# A nanobody against an IS200-like transposase domain

How does a nanobody hold on to a helical surface where aromatic rings and small alanines lie among charged side chains? Nonpolar groups need covering, while any polar group buried along the way needs a partner. That was the problem posed by our target, a transposase IS200-like domain-containing protein from unclassified Candidatus Hydrogenedentes.

The target sequence: MMQSMVRRARTIITGFVHHIAHYSMDGRDVLTNTDDFKTYLEYLEKFSKKNGLSLWAYCLLPDHIRLVAVPRDVGALAAAVRDTHAAYAGYANWRGLTSGRVWKNRFSSCVLDDMFVWSAVRLVESLPVRLGLVKKAEKYRWSSAAPHCGLRQDAVLTASFPPPGVIENWPEWLAGAESESALEKRLLLNTRTGHPFGGTAFIEELEKQTGRILRPQKRGPKPRA

The starting nanobody: QVQLQESGGGLVQAGGSLRLSCAASGSISSFDYMGWYRQAPGKEREFVAGITLGGTTYYADSVKGRFTISRDNAKNTVYLQMNSLKPEDTAVYYCAVVNIALILKNNDDDDGLLYWGQGTQVTVSS

Predicted starting complex, target first:
Amino acid sequence: MMQSMVRRARTIITGFVHHIAHYSMDGRDVLTNTDDFKTYLEYLEKFSKKNGLSLWAYCLLPDHIRLVAVPRDVGALAAAVRDTHAAYAGYANWRGLTSGRVWKNRFSSCVLDDMFVWSAVRLVESLPVRLGLVKKAEKYRWSSAAPHCGLRQDAVLTASFPPPGVIENWPEWLAGAESESALEKRLLLNTRTGHPFGGTAFIEELEKQTGRILRPQKRGPKPRA
Amino acid sequence: QVQLQESGGGLVQAGGSLRLSCAASGSISSFDYMGWYRQAPGKEREFVAGITLGGTTYYADSVKGRFTISRDNAKNTVYLQMNSLKPEDTAVYYCAVVNIALILKNNDDDDGLLYWGQGTQVTVSS
């Protein structure tokens, strides 16, 4: 039974970048039209700012969401996501889009090593291309790709990301995401399990800072990639 | 708490009109979303129409062009003008409201709880 699995406390580290995912209940579409996506973004802006969660990137899909974000304190990430999703669920049920649960269980997240942050942003913003929704990432209306490409303003996103001059041609950089398909699988696995996504030195530093064991504790042969 | 008082139901011939109203009272000063559902005998409740605090409206396909929703924010009251009524519109009509702050306080399973009225019967004779 899936309910017999031990729940783990999420590893949320203040000031570090996190990848966040949350899926709809039963894989159904819960964001179906312009009003739905706009309503979600309004709540995301409100509750991320209220709780001190800085959004670096996002992608909203009909059946799930992805965020790249930095919490100011240990409670910020959970509160921002929980309140956004609870408020959106009220809207979705009220307009008859859904009945009962809108979101699956709890959101998933993993903390990112600095070396993977740029790849996570690129993978999140290019996801609609890999899903066949658009041919170019910046054409997808409901992600941070367009504002980062300079095509619109977006109050949801923090002004402190991206640093100027690091990525000179954002559309071209997003197009390179296809070379990172193996990395996306690893990112999604670590997001699902909650394990930090990074190298051994990164994980050891987090264990030192938190006093927790954050590495998978398996004996015997490791699975092949 | 929230108390909802529906009125305006009744018996009407096909092609006729009715106007439903629902006044919200209690400790809550405003509602983010207000609307109407209906339930015919033997069927599940279905969404009919909704209106946001800012005035954006939503309609089920079966009622578009025939029903008009409106609200009076000062009175915390929502209205449903039902024109060109058909026997298929026969149902108990329920007022439903949402206050997001209450959801955030009371719902930790993400169900998005609605507050419901007692219902008012609409019967459309052929």

Structures and outcomes alike were computed, with each mutation judged from a modelled interface rather than measured. Numbering ran sequentially along each chain, not by an antibody scheme. Every variant was built on the best design so far, the baseline, and compared with it.

## Y33F, G50A, D110T and D111S

We began with Y33F, G50A, D110T and D111S, and the predicted effect was strongly negative. Binder Y33, in CDR1, had hydrogen-bonded to target Y43, and phenylalanine lacked the necessary hydroxyl. Alanine added bulk beside target W94, and CDR3 lost two charges. With no reliable pose, we could not divide the blame.

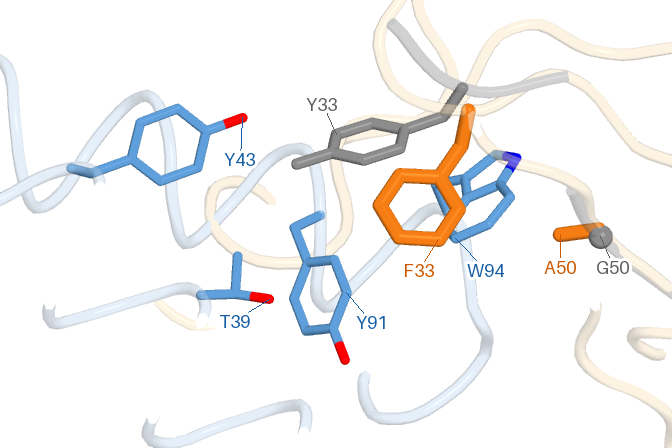
Y33F and G50A on the earlier pose near target Y43, Y91 and W94, with old side chains gray, new ones orange and target residues blue. These views use one predicted model apiece and draw its polar contacts as dashes; the description keeps to bonds found in a majority of the models.

## D111S

D111S alone raised predicted affinity and became the baseline. Serine kept the backbone hydrogen bond to target N93. The gains came next door: binder D109 settled against target A86, and binder D110 formed a salt bridge with target R101. Thinning this run of aspartates perhaps let the loop rearrange.

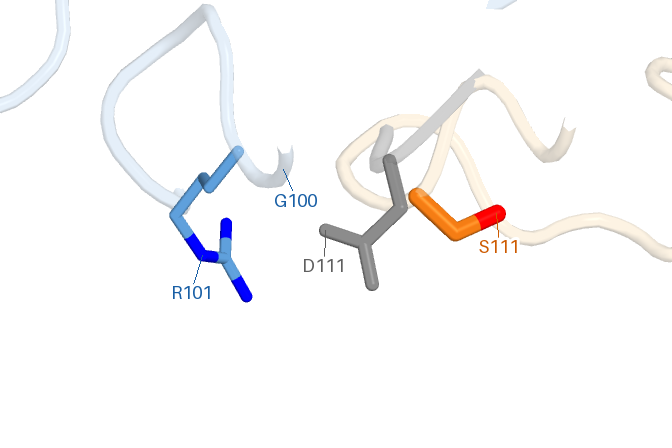
D111S with target G100 and R101.

## Y33F, G50D, D110E and G112D

Y33F, G50D, D110E and G112D were expected to hurt badly, and the binder could not be placed with confidence. The mutations removed the tyrosine hydroxyl, lengthened the salt-bridging side chain, and put carboxylates where glycines had skirted target W94 and N93. Any of these might have contributed.

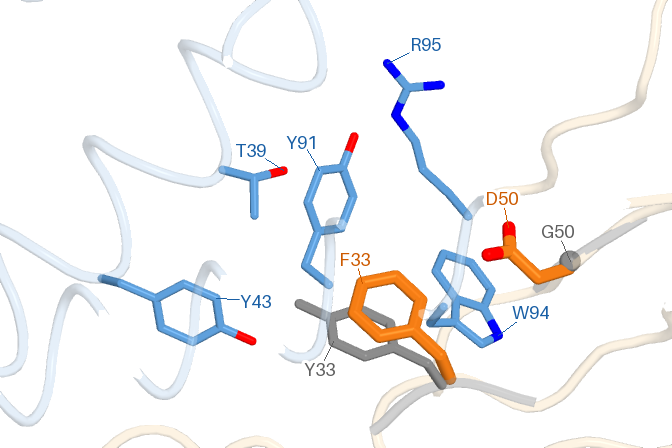
Y33F and G50D on the earlier pose, near target Y43, Y91 and W94.

## I100L

With I100L, predicted affinity was much lower. Both isomers, in CDR3, rested against target Y43 and A87, so the contacts did not explain the drop. Isoleucine's branch near the backbone may have suited the loop's shape better.

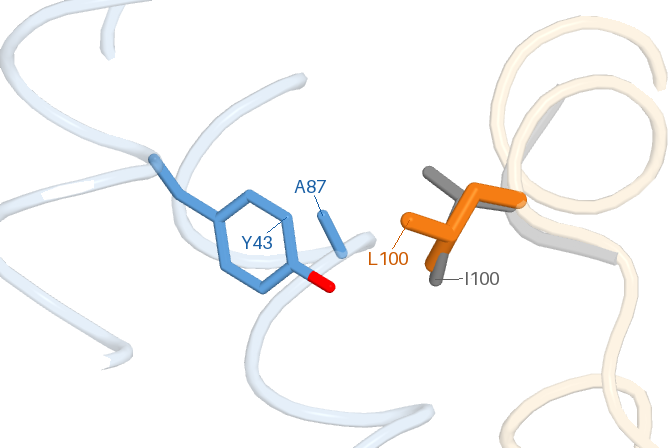
I100L beside target Y43 and A87.

## A96G, L104I, D109G and S111F

The predicted effect of A96G, L104I, D109G and S111F was positive, and all four entered the baseline. Binder I104 retained leucine's contacts with target F47 and D83. Binder F111 traded the hydrogen bond to target N93 for packing against target G100 and R101.

The new glycines touched little, and binder Y37 lost hydrogen bonds to the backbone of target N93 and G96. Better packing or a less acidic loop might have compensated, but no mutation could be credited individually.

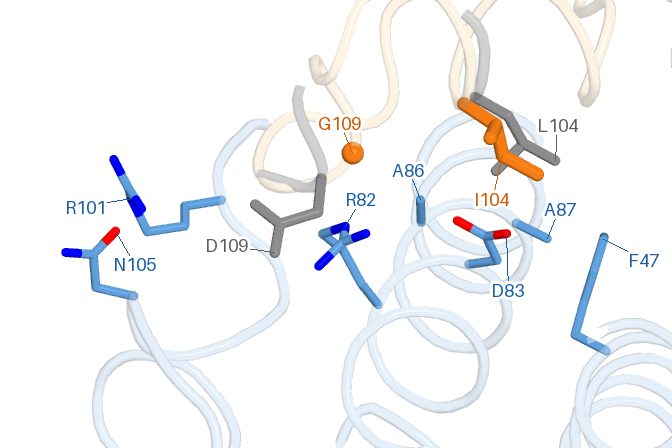
L104I and D109G near target F47, D83 and A86.

## Y33N, I51F, I104V and F111H

Together, Y33N, I51F, I104V and F111H lowered predicted affinity sharply, leaving the pose uncertain. Asparagine gave up the ring that had lain against target Y91 and W94, and valine offered target F47 less surface. CDR2 also gained bulk, while histidine made binder position 111 more polar.

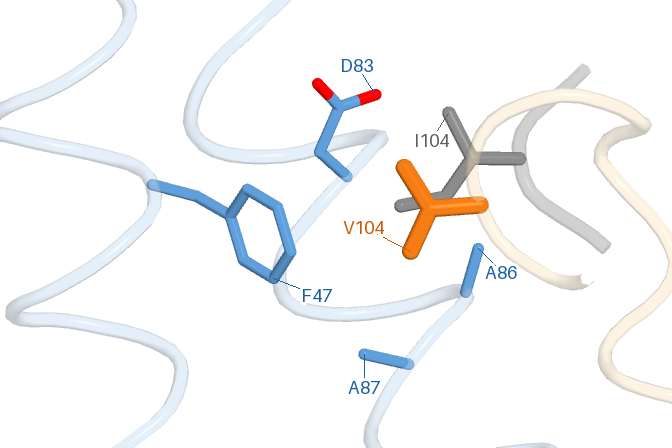
I104V with target F47, D83, A86 and A87.

## Y33L, V98A, I100H and G109K

For Y33L, V98A, I100H and G109K, the predicted effect was heavily negative, without a dependable pose. The first two reduced the side chains covering target W94. Histidine brought polarity to the contact with target Y43 and A87, and lysine added charge near target A86.

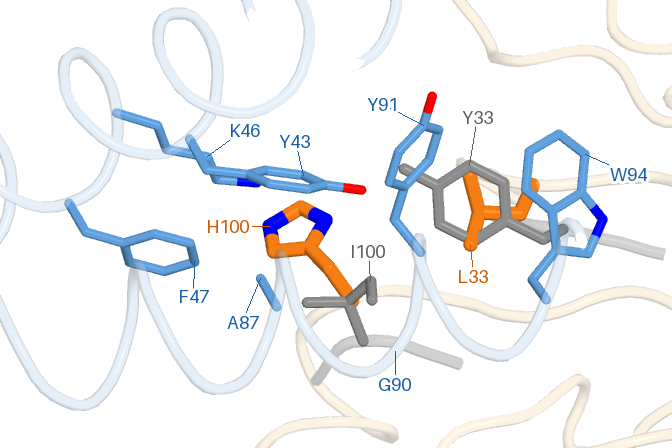
Y33L and I100H among target Y43, A87, Y91 and W94.

## G50A

G50A by itself was expected to hurt severely. Binder G50, in CDR2, had only grazed target W94, yet one added methyl group left no convincing complex. Glycine probably supplied room for the tryptophan, and this mutation might have sufficed to undermine the first variant.

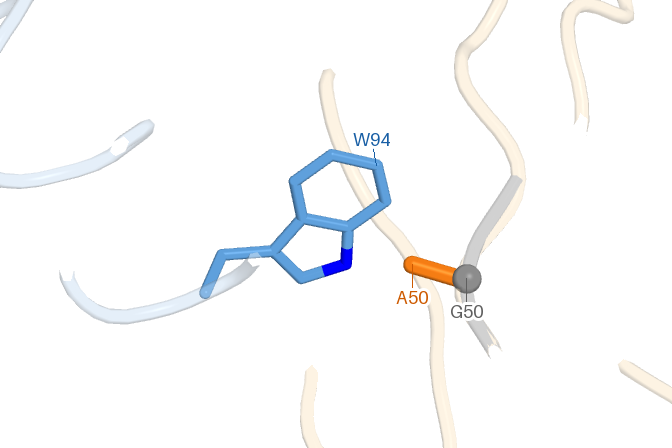
G50A on the earlier pose, beside target W94.

## Y33S, M34Q, Y58R and G112L

Predicted affinity fell steeply with Y33S, M34Q, Y58R and G112L, and no trustworthy pose emerged. Two rings flanking target W94 disappeared, and the new arginine risked repelling target R95. Binder M34 had bonded to that tryptophan through its backbone, which glutamine could in principle preserve. Leucine may have crowded target N93.

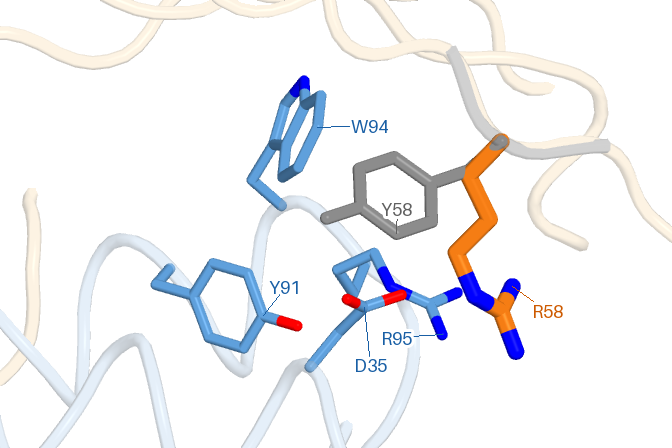
Y58R on the earlier pose, near target D35, W94 and R95.

## G35D, T52I, V98N and G112D

G35D, T52I, V98N and G112D had a large negative predicted effect, with the binder's placement unresolved. Binder G35, T52 and V98 had all bordered target W94, and binder G112 had brushed target A89, G90 and N93. Burying carboxylates and an amide there would plausibly cost hydration without supplying partners.

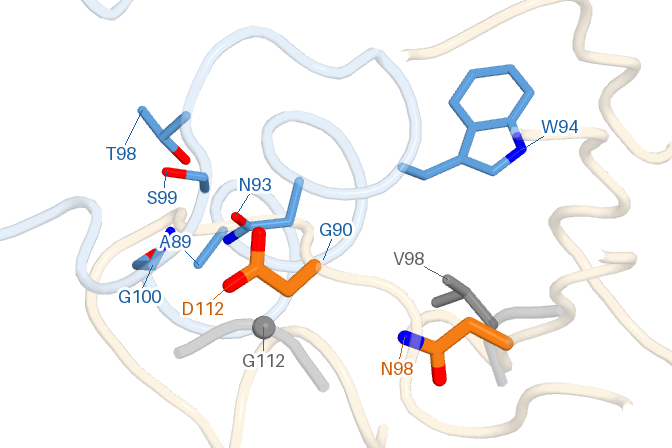
G112D and V98N on the earlier pose, near target A89, G90, N93 and W94.

## G50F

G50F gave far lower predicted affinity and no credible pose. A ring beside target W94 might have offered stacking, but the result echoed alanine's. Again, space seemed to be what this position provided.

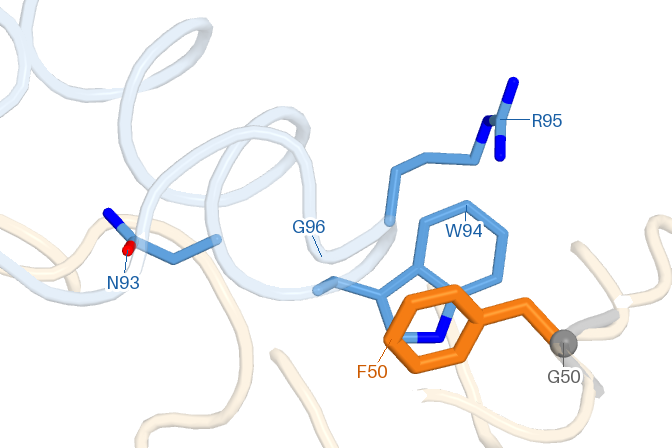
G50F on the earlier pose, near target N93, W94, R95 and G96.

## I103V, I104R, G109I and D110Q

The combination of I103V, I104R, G109I and D110Q was expected to hurt greatly, and its binding arrangement was unclear. Glutamine could not maintain the salt bridge to target R101, and arginine put charge against target F47, albeit near target D83. The other mutations reshaped the surface facing target A86.

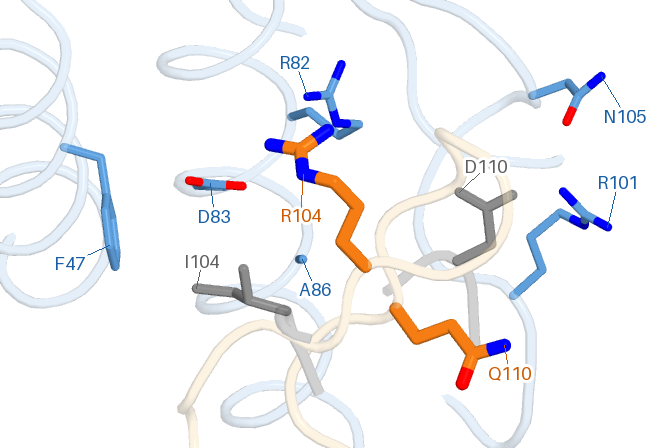
I104R and D110Q on the earlier pose, near target F47, D83 and R101.

## G50Y, I100F, G109Q and F111K

G50Y, I100F, G109Q and F111K made predicted affinity much lower, without a well-defined complex. Large rings entered two positions that had already proved sensitive. Glutamine added bulk near target A86, and lysine brought a like charge toward target R101.

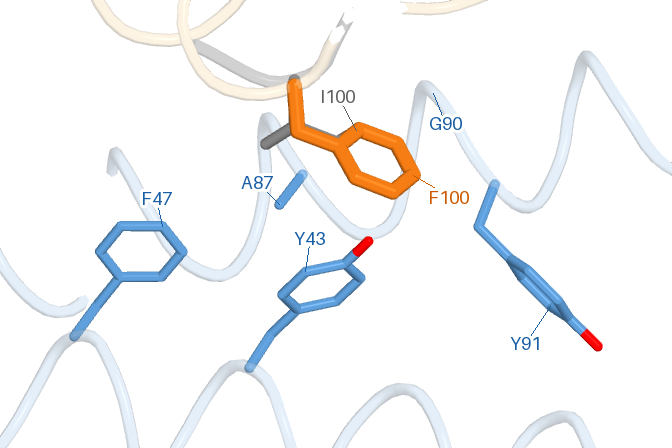
I100F on the earlier pose, near target Y43, F47 and A87.

## F111D

F111D left predicted affinity essentially unchanged, and the baseline stayed. Phenylalanine's packing against target G100 and R101 gave way to glancing contact with target N93 and G100. The ring therefore seemed dispensable. Aspartate was evidently tolerable here too, so the earlier gain from serine perhaps depended on neighbours such as binder D109, since replaced.

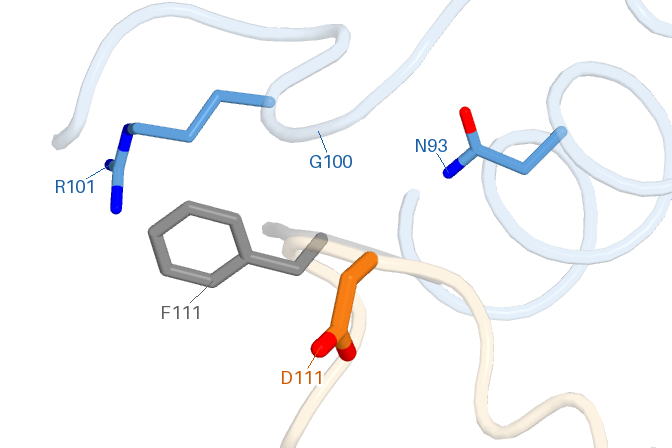
F111D with target N93, G100 and R101.

## Y33L

On its own, Y33L had a negative predicted effect. Leucine still lay against target Y91 and W94 but could not hydrogen-bond to target Y43. Binder M34 and binder F47 also lost their contacts with target W94. Binder Y58 gained contacts with target T39 and Y91, apparently not enough to compensate.

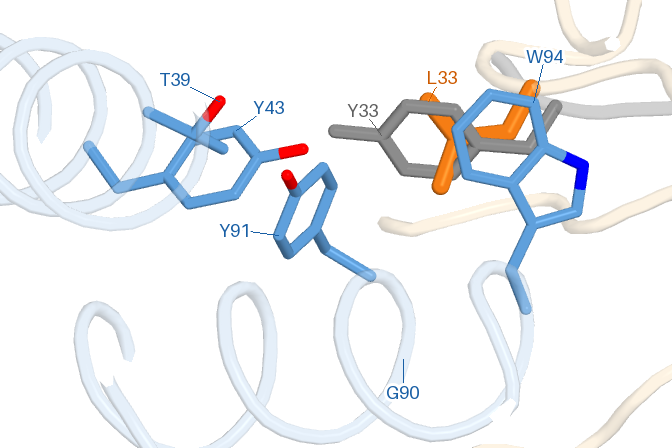
Y33L near target Y43, Y91 and W94.

## I51L

I51L was expected to hurt. Either side chain made only marginal contact with target W94, so the interface offered no explanation. Leucine may have altered the packing that supported CDR2.

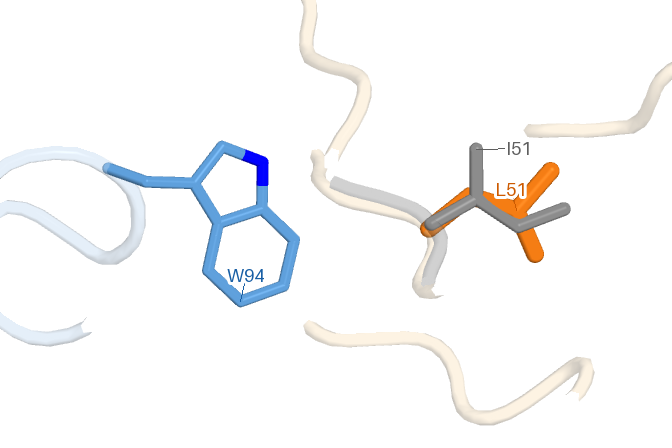
I51L beside target W94.

## What the site asked for

The best design was the variant that introduced A96G, L104I, D109G and S111F. Its modelled interface was confident, and its predicted affinity was far higher than at the start.

Its sequence: QVQLQESGGGLVQAGGSLRLSCAASGSISSFDYMGWYRQAPGKEREFVAGITLGGTTYYADSVKGRFTISRDNAKNTVYLQMNSLKPEDTAVYYCGVVNIALIIKNNDGDFGLLYWGQGTQVTVSS

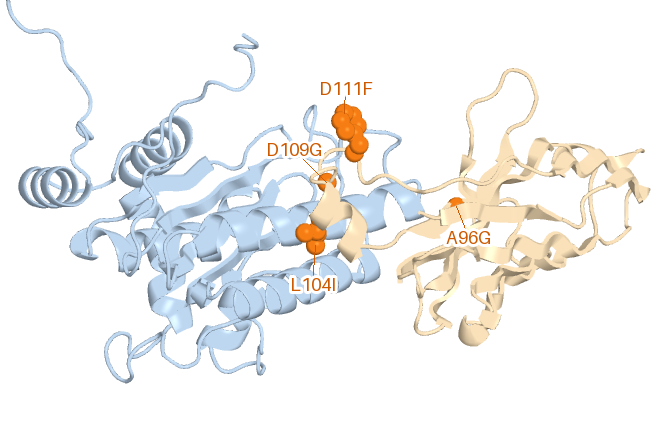
The whole final complex, with the target pale blue, the binder pale orange and side chains differing from the start as orange spheres.

The predictions favored a close enclosure for target W94, built from binder Y33, Y37, F47, Y58 and V98 and the backbone of M34. Within the binder, they preferred glycine at 50, isoleucine at 51, and tyrosine at 33, whose hydroxyl reached target Y43.

In CDR3, they favored isoleucine at 100 against target Y43 and A87. The best design also placed aliphatic side chains at 103 and 104 against target A86 and F47, and aspartate at 110 opposite target R101, though these were never changed alone. Binder position 111 was more forgiving.

The clearest things to avoid were any side chain at binder position 50 and the assumption that leucine could replace isoleucine. Less certainly, since the evidence came from combined mutations, the predictions also argued against new charges around target W94.